# Designing a minibinder for a four-helix bundle

The target is a four-helix bundle protein from Cyclobacteriaceae, possibly one domain of a longer chain. Its site is a helical surface mixing hydrophobic, polar and charged side chains.

Target sequence: MHNFKELKVWQKAVDLAVKIYTVTKSFPVKEKFGLFSQMRRAGVSISSNIAEGCAKTSSKSFVNSLKVSLDESFEFETQLIISERVGILDPEIGKEMETDLSEIQRMIMGLKTSLEAKS

Starting binder, 66 residues: MLTRKEIRELTKDSFSSLKKTHPVFKNLKEEDAQDFLEQVFKEKGSLSFKEFIFYLLTYLLEKAIN

This is the structural model for those sequences.
């Protein structure tokens, strides 16, 4: 089993999840069952799918888990943009989170491509 | 699917590592995480590794930040 805890992209995804929880803590109570919960779920899922991929024994299975993580990242990105546009999220905080997210997405895609080249 | 014993061992190892990953987790207690994962296992009947990591992370974030 690959040690996912030492993988930089996983560590950064956990850092993003912390930031997501911190930022959404200030969301209006009425969003608790909407953007609040959906963003938190999507954010944690980025990390959990990377960790699952590391536990796989084949490159193909690892790639599949990374694809799911990337999908979760696009779902979160959409929710982030919506939260900015409806005025729930401070645009400066949103820009910072988009920068962090983009780096994670590039790392996932790079790892996925590297694994595909070796299989 | 993880066995109950595997969940207990993974929670111990993963909690220790996650506690070191970010300072926000530093004051959390393993026994509380173990109790939570035991409850989740009882409710779901089984857990995959992905589900385990998801619920553990969600728990730690909820306790550390909320």
């Amino acid at each position: 089993m690959h040690n996912f805890k030492e993988l930089k992209v996983w560590q950064k995804a956990v850092d993003l999840a912390v930031k997501i929880y911190t930022v959404t803590k200030s969301f209006p109570v009425k969003e608790k069952f909407g953007l609040f919960s959906q963003m938190r779920r999507a954010g944690v899922s980025i990390s959990s799918n990377i960790a699952e991929g590391c536990a796989k024994t084949s490159s193909k299975s690892f790639v599949n888990s990374l694809k799911v993580s990337l999908d979760e990242s696009f779902e979160f990105e959409t929710q982030l943009i919506i939260s900015e546009r409806v005025g729930i999220l401070d645009p400066e905080i949103g820009k910072e989170m988009e920068t962090d997210l983009s780096e994670i997405q590039r790392m996932i895609m790079g790892l996925k491509t590297s694994l595909e080249a070796k299989s | 699917m993880l066995t109950r014993k595997e969940i207990r061992e993974l929670t111990k190892d993963s909690f220790s590592s996650l506690k070191k990953t970010h300072p926000v987790f530093k004051n959390l207690k393993e026994e509380d995480a173990q109790d939570f994962l035991e409850q989740v296992f009882k409710e779901k009947g089984s857990l995959s590794f992905k589900e385990f990591i998801f619920y553990l992370l969600t728990y730690l974030l909820e306790k550390a930040i909320n």

All structures and binding effects here are computed, not measured. Each variant is built on the running best and compared with it. Residues belong to the binder unless marked as the target's.

## 1. Asn66Asp

What does an acid do at the binder's C-terminus?

Result: Predicted affinity increases, and Asn66Asp enters the running best. A hydrogen bond to target Arg40 becomes a salt bridge, while Glu62 loses its own bridge to that arginine. The terminal position may be better placed to pair with this positive charge.

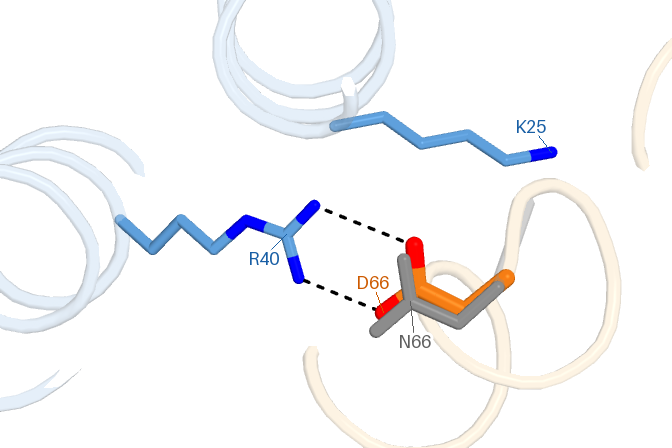
Asn66Asp beside target Lys25 and Arg40, with the old side chain gray, the new one orange and target residues blue. The close-ups each come from a single predicted structure, whose polar contacts are dashed; a bond that most other predictions lack is treated as absent in the text.

## 2. Glu62Tyr

How does an aromatic ring fare here in helix 3?

Result: Computed binding goes down, so Glu62 stays. Both side chains only graze target Tyr21, and Thr21 loses contact with target Gln11. The ring adds no packing, and removing a negative charge near target Arg40 may be costly.

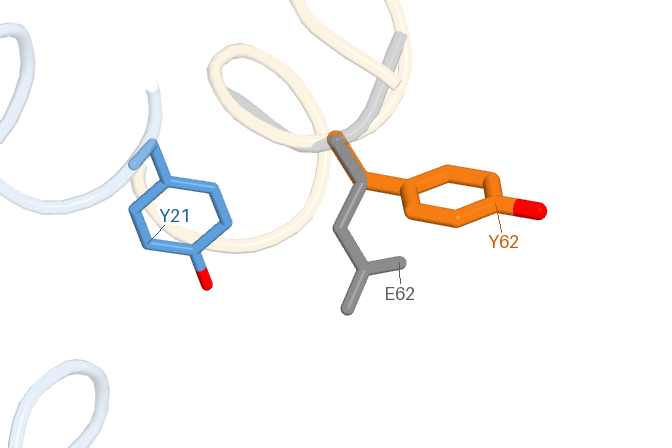
Glu62Tyr beside target Tyr21.

## 3. Leu57Ile

Does side-chain branching matter at this helix 3 position?

Result: The change is predicted to be neutral and is not kept. Isoleucine rests against target Val44 as leucine does, suggesting that either shape supplies enough hydrophobic surface.

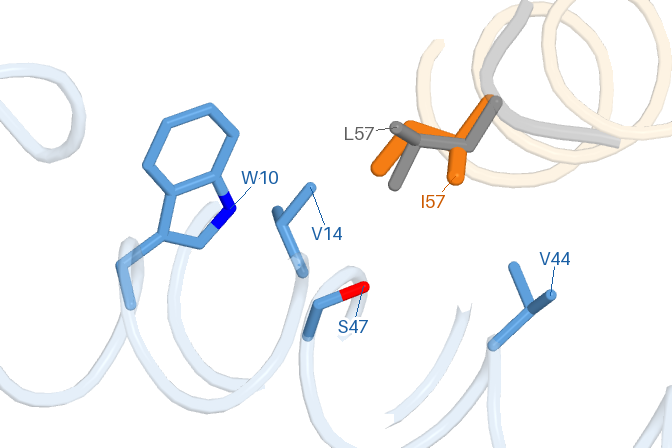
Leu57Ile with target Trp10, Val14, Val44 and Ser47.

## 4. Ile53Ser + Ile65Met

What follows from replacing two isoleucines in helix 3?

Result: The variant comes out behind in the prediction. Ser53 still meets target Ser48 but gives up target Phe4 and Ala51. Met65 retains the old contacts and adds target Thr22. Lost hydrophobic packing at 53 is a plausible cause, though neither change is tested alone.

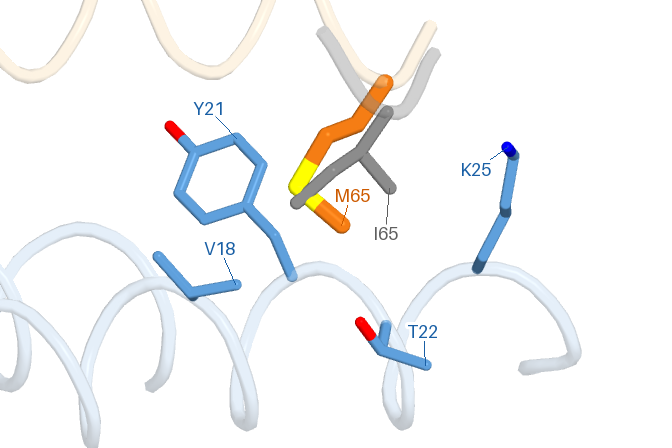
Ile65Met with target Val18, Tyr21, Thr22 and Lys25.

## 5. Phe25Ser + Ile65Val

What do smaller side chains do in the loop after helix 1 and in helix 3?

Result: Predicted affinity decreases sharply. Phe25 brushes target Val14 and Val18, whereas serine makes no lasting contact. Val65 keeps target Tyr21 and the backbone hydrogen bond to target Lys25, but loses target Val18. Together they may leave this hydrophobic patch poorly covered.

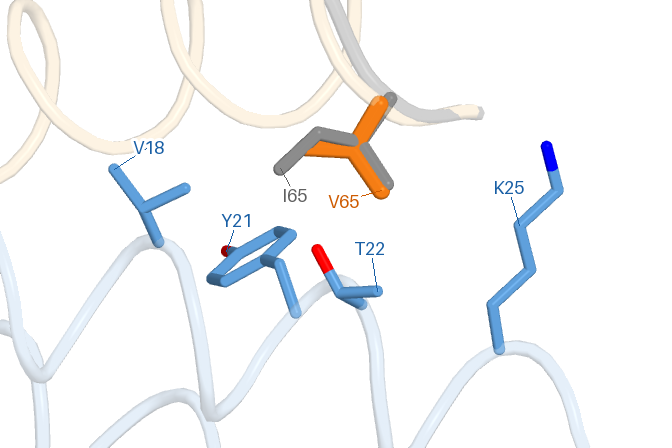
Ile65Val with target Val18, Tyr21, Thr22 and Lys25.

## 6. Leu57Ala

What happens with just a methyl group at this helix 3 position?

Result: The change is predicted to be deleterious. Alanine scarcely reaches target Val44, which both leucine and isoleucine cover, so side-chain size seems to matter.

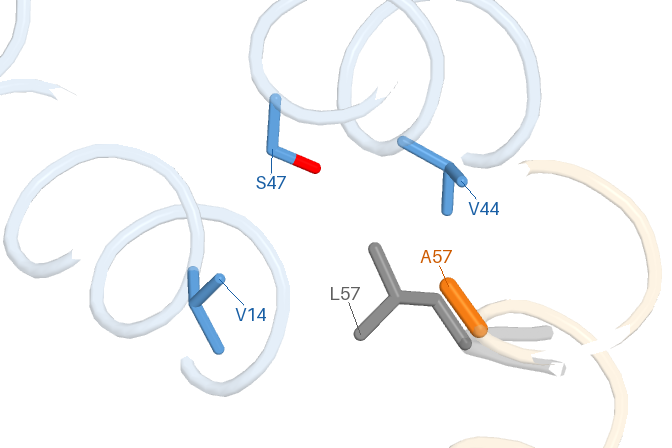
Leu57Ala with target Val14, Val44 and Ser47.

## 7. Leu57Asn

How does a polar group of roughly leucine's size compare?

Result: Computed binding goes down steeply. Packing on target Val44 gives way to glancing contacts with it and target Ser47 and Ser48, while Phe49 loses target Phe4 and Ala51. An amide probably pays to shed water here without finding good hydrogen-bond partners.

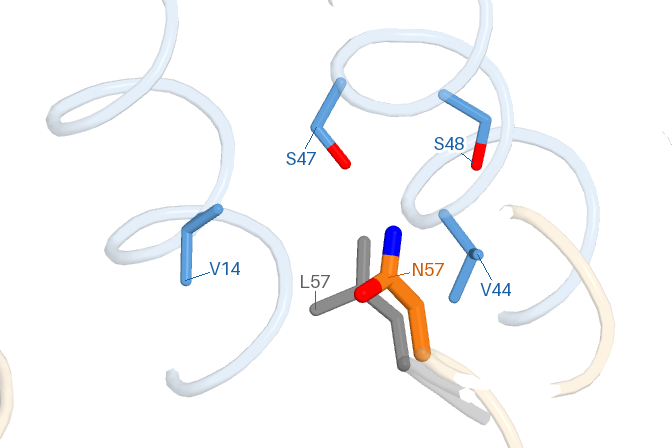
Leu57Asn with target Val14, Val44, Ser47 and Ser48.

## 8. Leu61Gly

What is the effect of glycine one turn further along helix 3?

Result: The variant comes out far behind in the prediction. Leucine nestles against target Ala17, Val18 and Tyr21; with glycine, the binder cannot be placed reliably. Glycine removes that side chain and may also destabilize the helix.

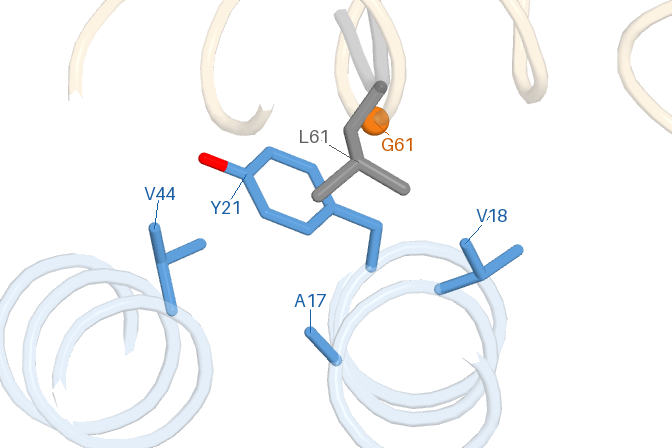
Leu61Gly with target Ala17, Val18, Tyr21 and Val44.

## 9. Asp13Ala + Phe54Ser

What comes of shortening side chains in helices 1 and 3?

Result: Predicted affinity is about the same, and neither change is kept. Position 13 skims target Lys5 either way. Phe54's packing on target Arg41 and Val44 is exchanged for a serine hydrogen bond to target Ser48, which may offset the loss.

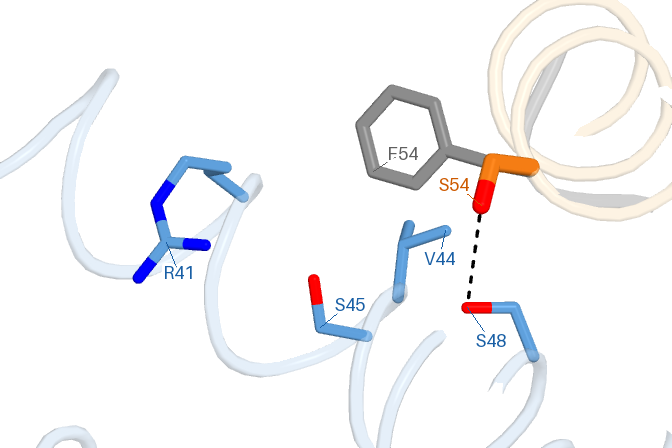
Phe54Ser with target Arg41, Val44, Ser45 and Ser48.

## 10. Leu18Trp

How does a bulky ring fare in helix 1?

Result: Computed binding holds level, so Leu18 stays. Tryptophan keeps target Trp10 and trades target Val14 for target Phe4 and Lys5. The ring appears to relocate the packing without improving it.

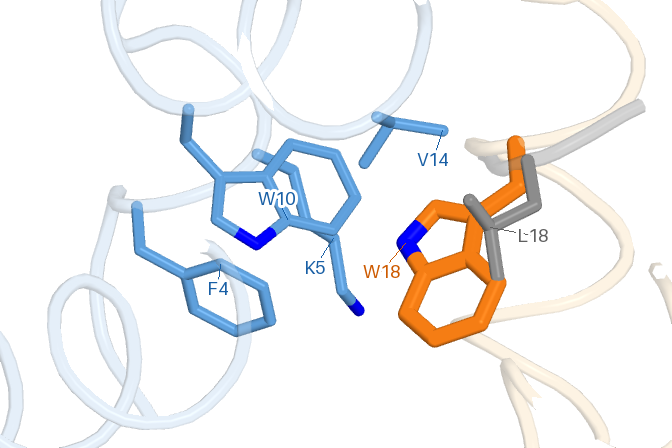
Leu18Trp with target Phe4, Lys5, Trp10 and Val14.

## 11. Lys50Tyr + Leu61Glu

What happens when helix 3 gains a ring and an acid?

Result: The pair is predicted to be neutral and is set aside. The binder shifts, and position 50 moves from target Ser48 and Glu52 to target Arg41, Val44 and Ser45. Glu61 leaves target Ala17 and Val18, lies against target Tyr21 and Lys25, and forms a salt bridge with target Arg40. The new arrangement may compensate for losing leucine.

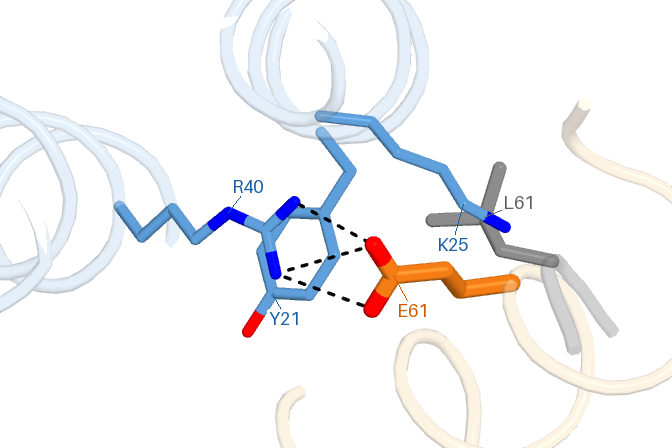
Leu61Glu with target Tyr21, Lys25 and Arg40, the old binder overlaid on the new pose.

## 12. Phe49Trp + Leu57Phe

What do two larger side chains do in helix 3?

Result: Predicted affinity decreases greatly. Trp49 keeps target Ala51, Glu52 and Ala55 but loses target Phe4. Position 57 extends beyond target Val44 to target Val14, Ala17 and Ser47. Despite this wider reach, either ring could be crowding the interface.

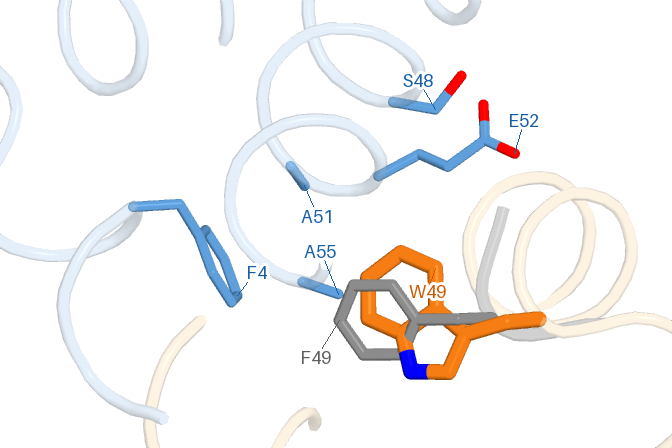
Phe49Trp with target Phe4, Ser48, Ala51, Glu52 and Ala55.

## 13. Ser14Gly

Does removing this small helix 1 side chain matter?

Result: The variant ties in the prediction, and serine stays. Its faint contacts with target Phe4 and Lys5 disappear, suggesting that they contribute little.

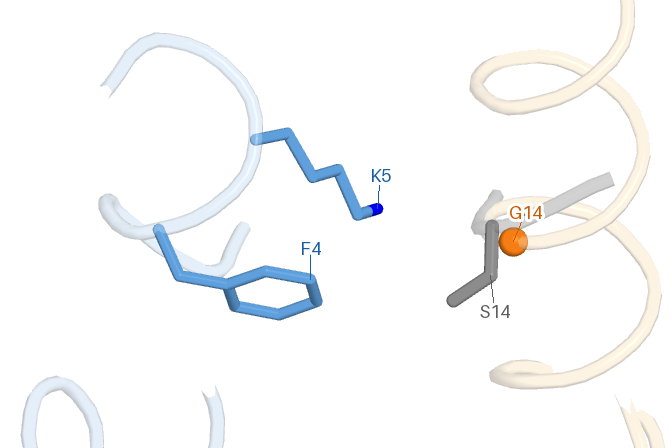
Ser14Gly beside target Phe4 and Lys5.

## 14. Leu10Gln + Pro23Lys

How do polar replacements fare in helix 1 and the following loop?

Result: Computed binding goes up, and both changes join the running best. Neither old residue has a persistent target contact; Gln10 only brushes target Lys5, and Lys23 stays clear. Direct contacts do not explain the gain. The loop may settle differently, since His22 now hydrogen-bonds to the backbone of target Gln11.

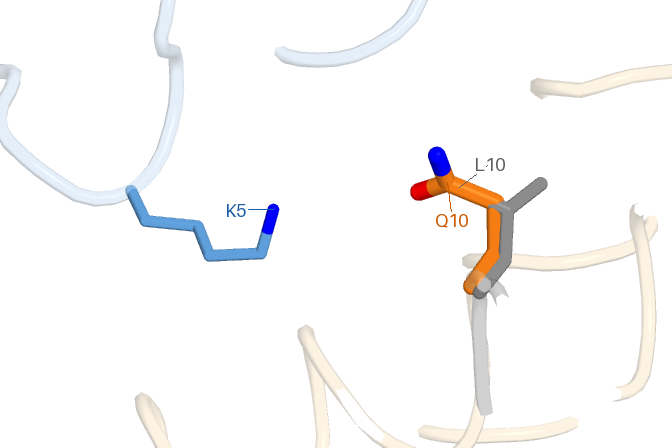
Leu10Gln beside target Lys5.

## 15. Ser14Thr + His22Lys

What do an extra methyl in helix 1 and a positive charge in the loop bring?

Result: The pair is predicted to be beneficial and is carried forward. Thr14 packs against target Phe4, which serine only grazes. Lys22 preserves histidine's contacts with target Val14 and the target Gln11 backbone, adds another hydrogen bond to that glutamine, and turns a hydrogen bond with target Asp15 into a salt bridge. Better packing, charge pairing or both could be responsible.

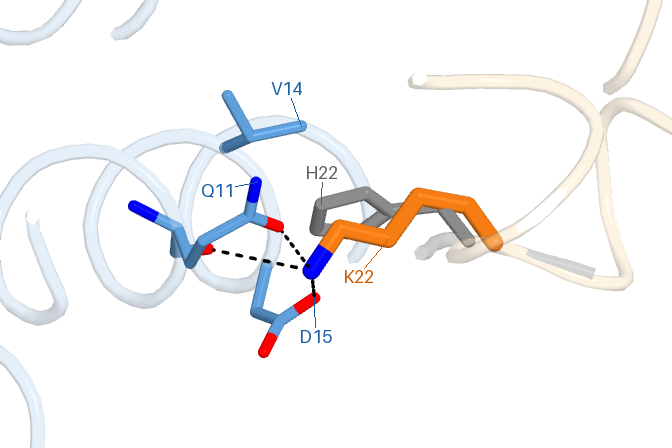
His22Lys with target Gln11, Val14 and Asp15.

## 16. Phe25Tyr + Asp66Glu

What follows from adding a hydroxyl in the loop and lengthening the terminal acid?

Result: Computed binding goes down markedly. Position 25 still contacts the target only lightly, and Glu66 retains the salt bridge to target Arg40. However, Lys22 loses its hydrogen bonds to target Gln11 and its packing on target Val14, so a disturbed loop may be the cause.

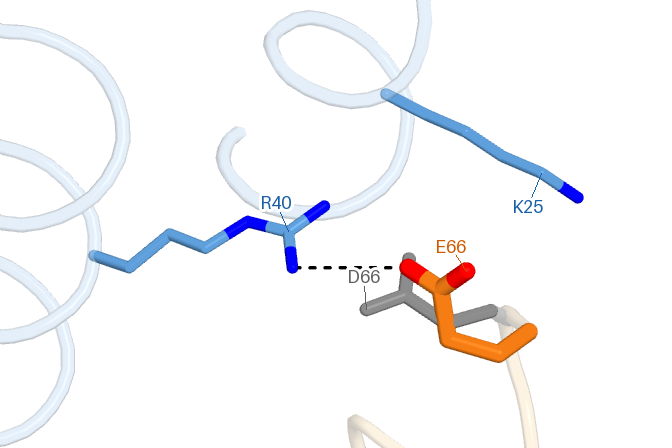
Asp66Glu beside target Lys25 and Arg40.

## 17. Ser48Ala + Glu62Thr

What happens with alanine just before helix 3 and threonine within it?

Result: The pair is predicted to be strongly deleterious. In the running best, Ser48 skims target Glu52 and Glu62 lies against target Tyr21. The variant has no dependable binding pose, so its contacts cannot explain the drop.

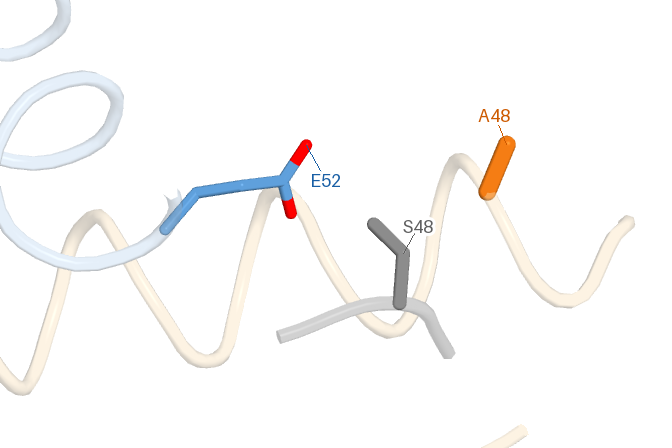
Ser48Ala beside target Glu52, the variant overlaid on the earlier design's pose.

## 18. Ser48Leu + Glu62Gln

How do leucine and glutamine compare at those two positions?

Result: This variant falls far behind in the prediction, again with an uncertain pose. Both pairs remove Glu62's charge and Ser48's hydroxyl, a group that often caps the start of a helix. Either loss could matter.

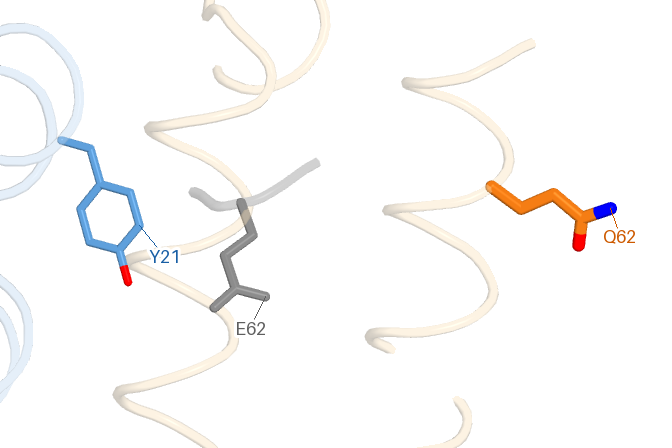
Glu62Gln beside target Tyr21, the variant overlaid on the earlier design's pose.

## 19. Leu61Val + Asp66Asn

What do a shorter helix 3 side chain and a terminal amide do together?

Result: Predicted affinity decreases, and the running best stands. Val61 keeps leucine's contacts with target Ala17, Val18 and Tyr21. Asn66 loses the salt bridge to target Arg40 and merely brushes target Lys25. This agrees with variant 1's preference for aspartate, though valine may contribute too.

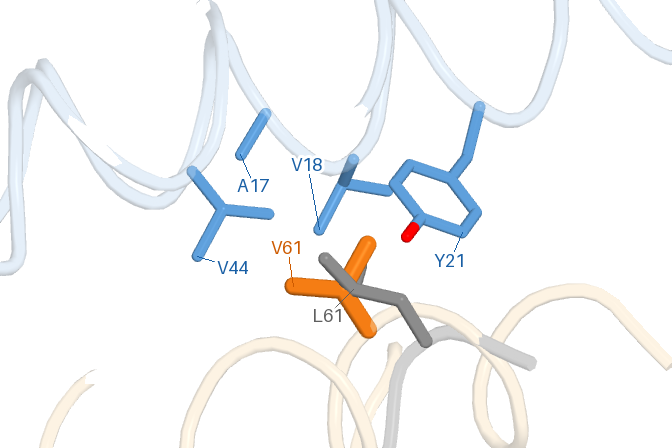
Leu61Val with target Ala17, Val18, Tyr21 and Val44.

## The best design

Variant 15 is the overall best, carrying Leu10Gln + Ser14Thr + His22Lys + Pro23Lys + Asn66Asp. Its interface is modelled with confidence, and its predicted binding is far better than the starting design's.

Final sequence: MLTRKEIREQTKDTFSSLKKTKKVFKNLKEEDAQDFLEQVFKEKGSLSFKEFIFYLLTYLLEKAID

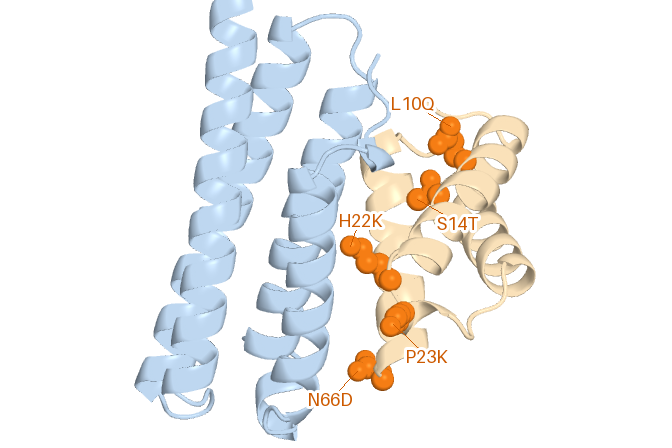
The final complex, with the target pale blue, the binder pale orange and side chains that differ from the start as orange spheres.

## What the predictions favor for this target

Helix 3 supplies the hydrophobic core of the interface. The predictions favor leucine or isoleucine at 57 against target Val44, and leucine at 61 against target Ala17, Val18 and Tyr21. Phe49 and Ile53 cover target Phe4 and Ala51, and Ile65 covers target Val18 and Tyr21, though these three are only changed in pairs.

Around this core, the predictions favor complementary charges: Asp66 facing target Arg40 and, with support only from a paired change, Lys22 facing target Asp15 alongside Thr14 on target Phe4. Positions 18 and 54 appear more tolerant.

The predictions argue against alanine or asparagine at 57, glycine at 61 and tyrosine at 62. They also disfavor enlarging 49 and 57 together, shrinking 25 and 65 together, combining Tyr25 with Glu66, and replacing both Ser48 and Glu62.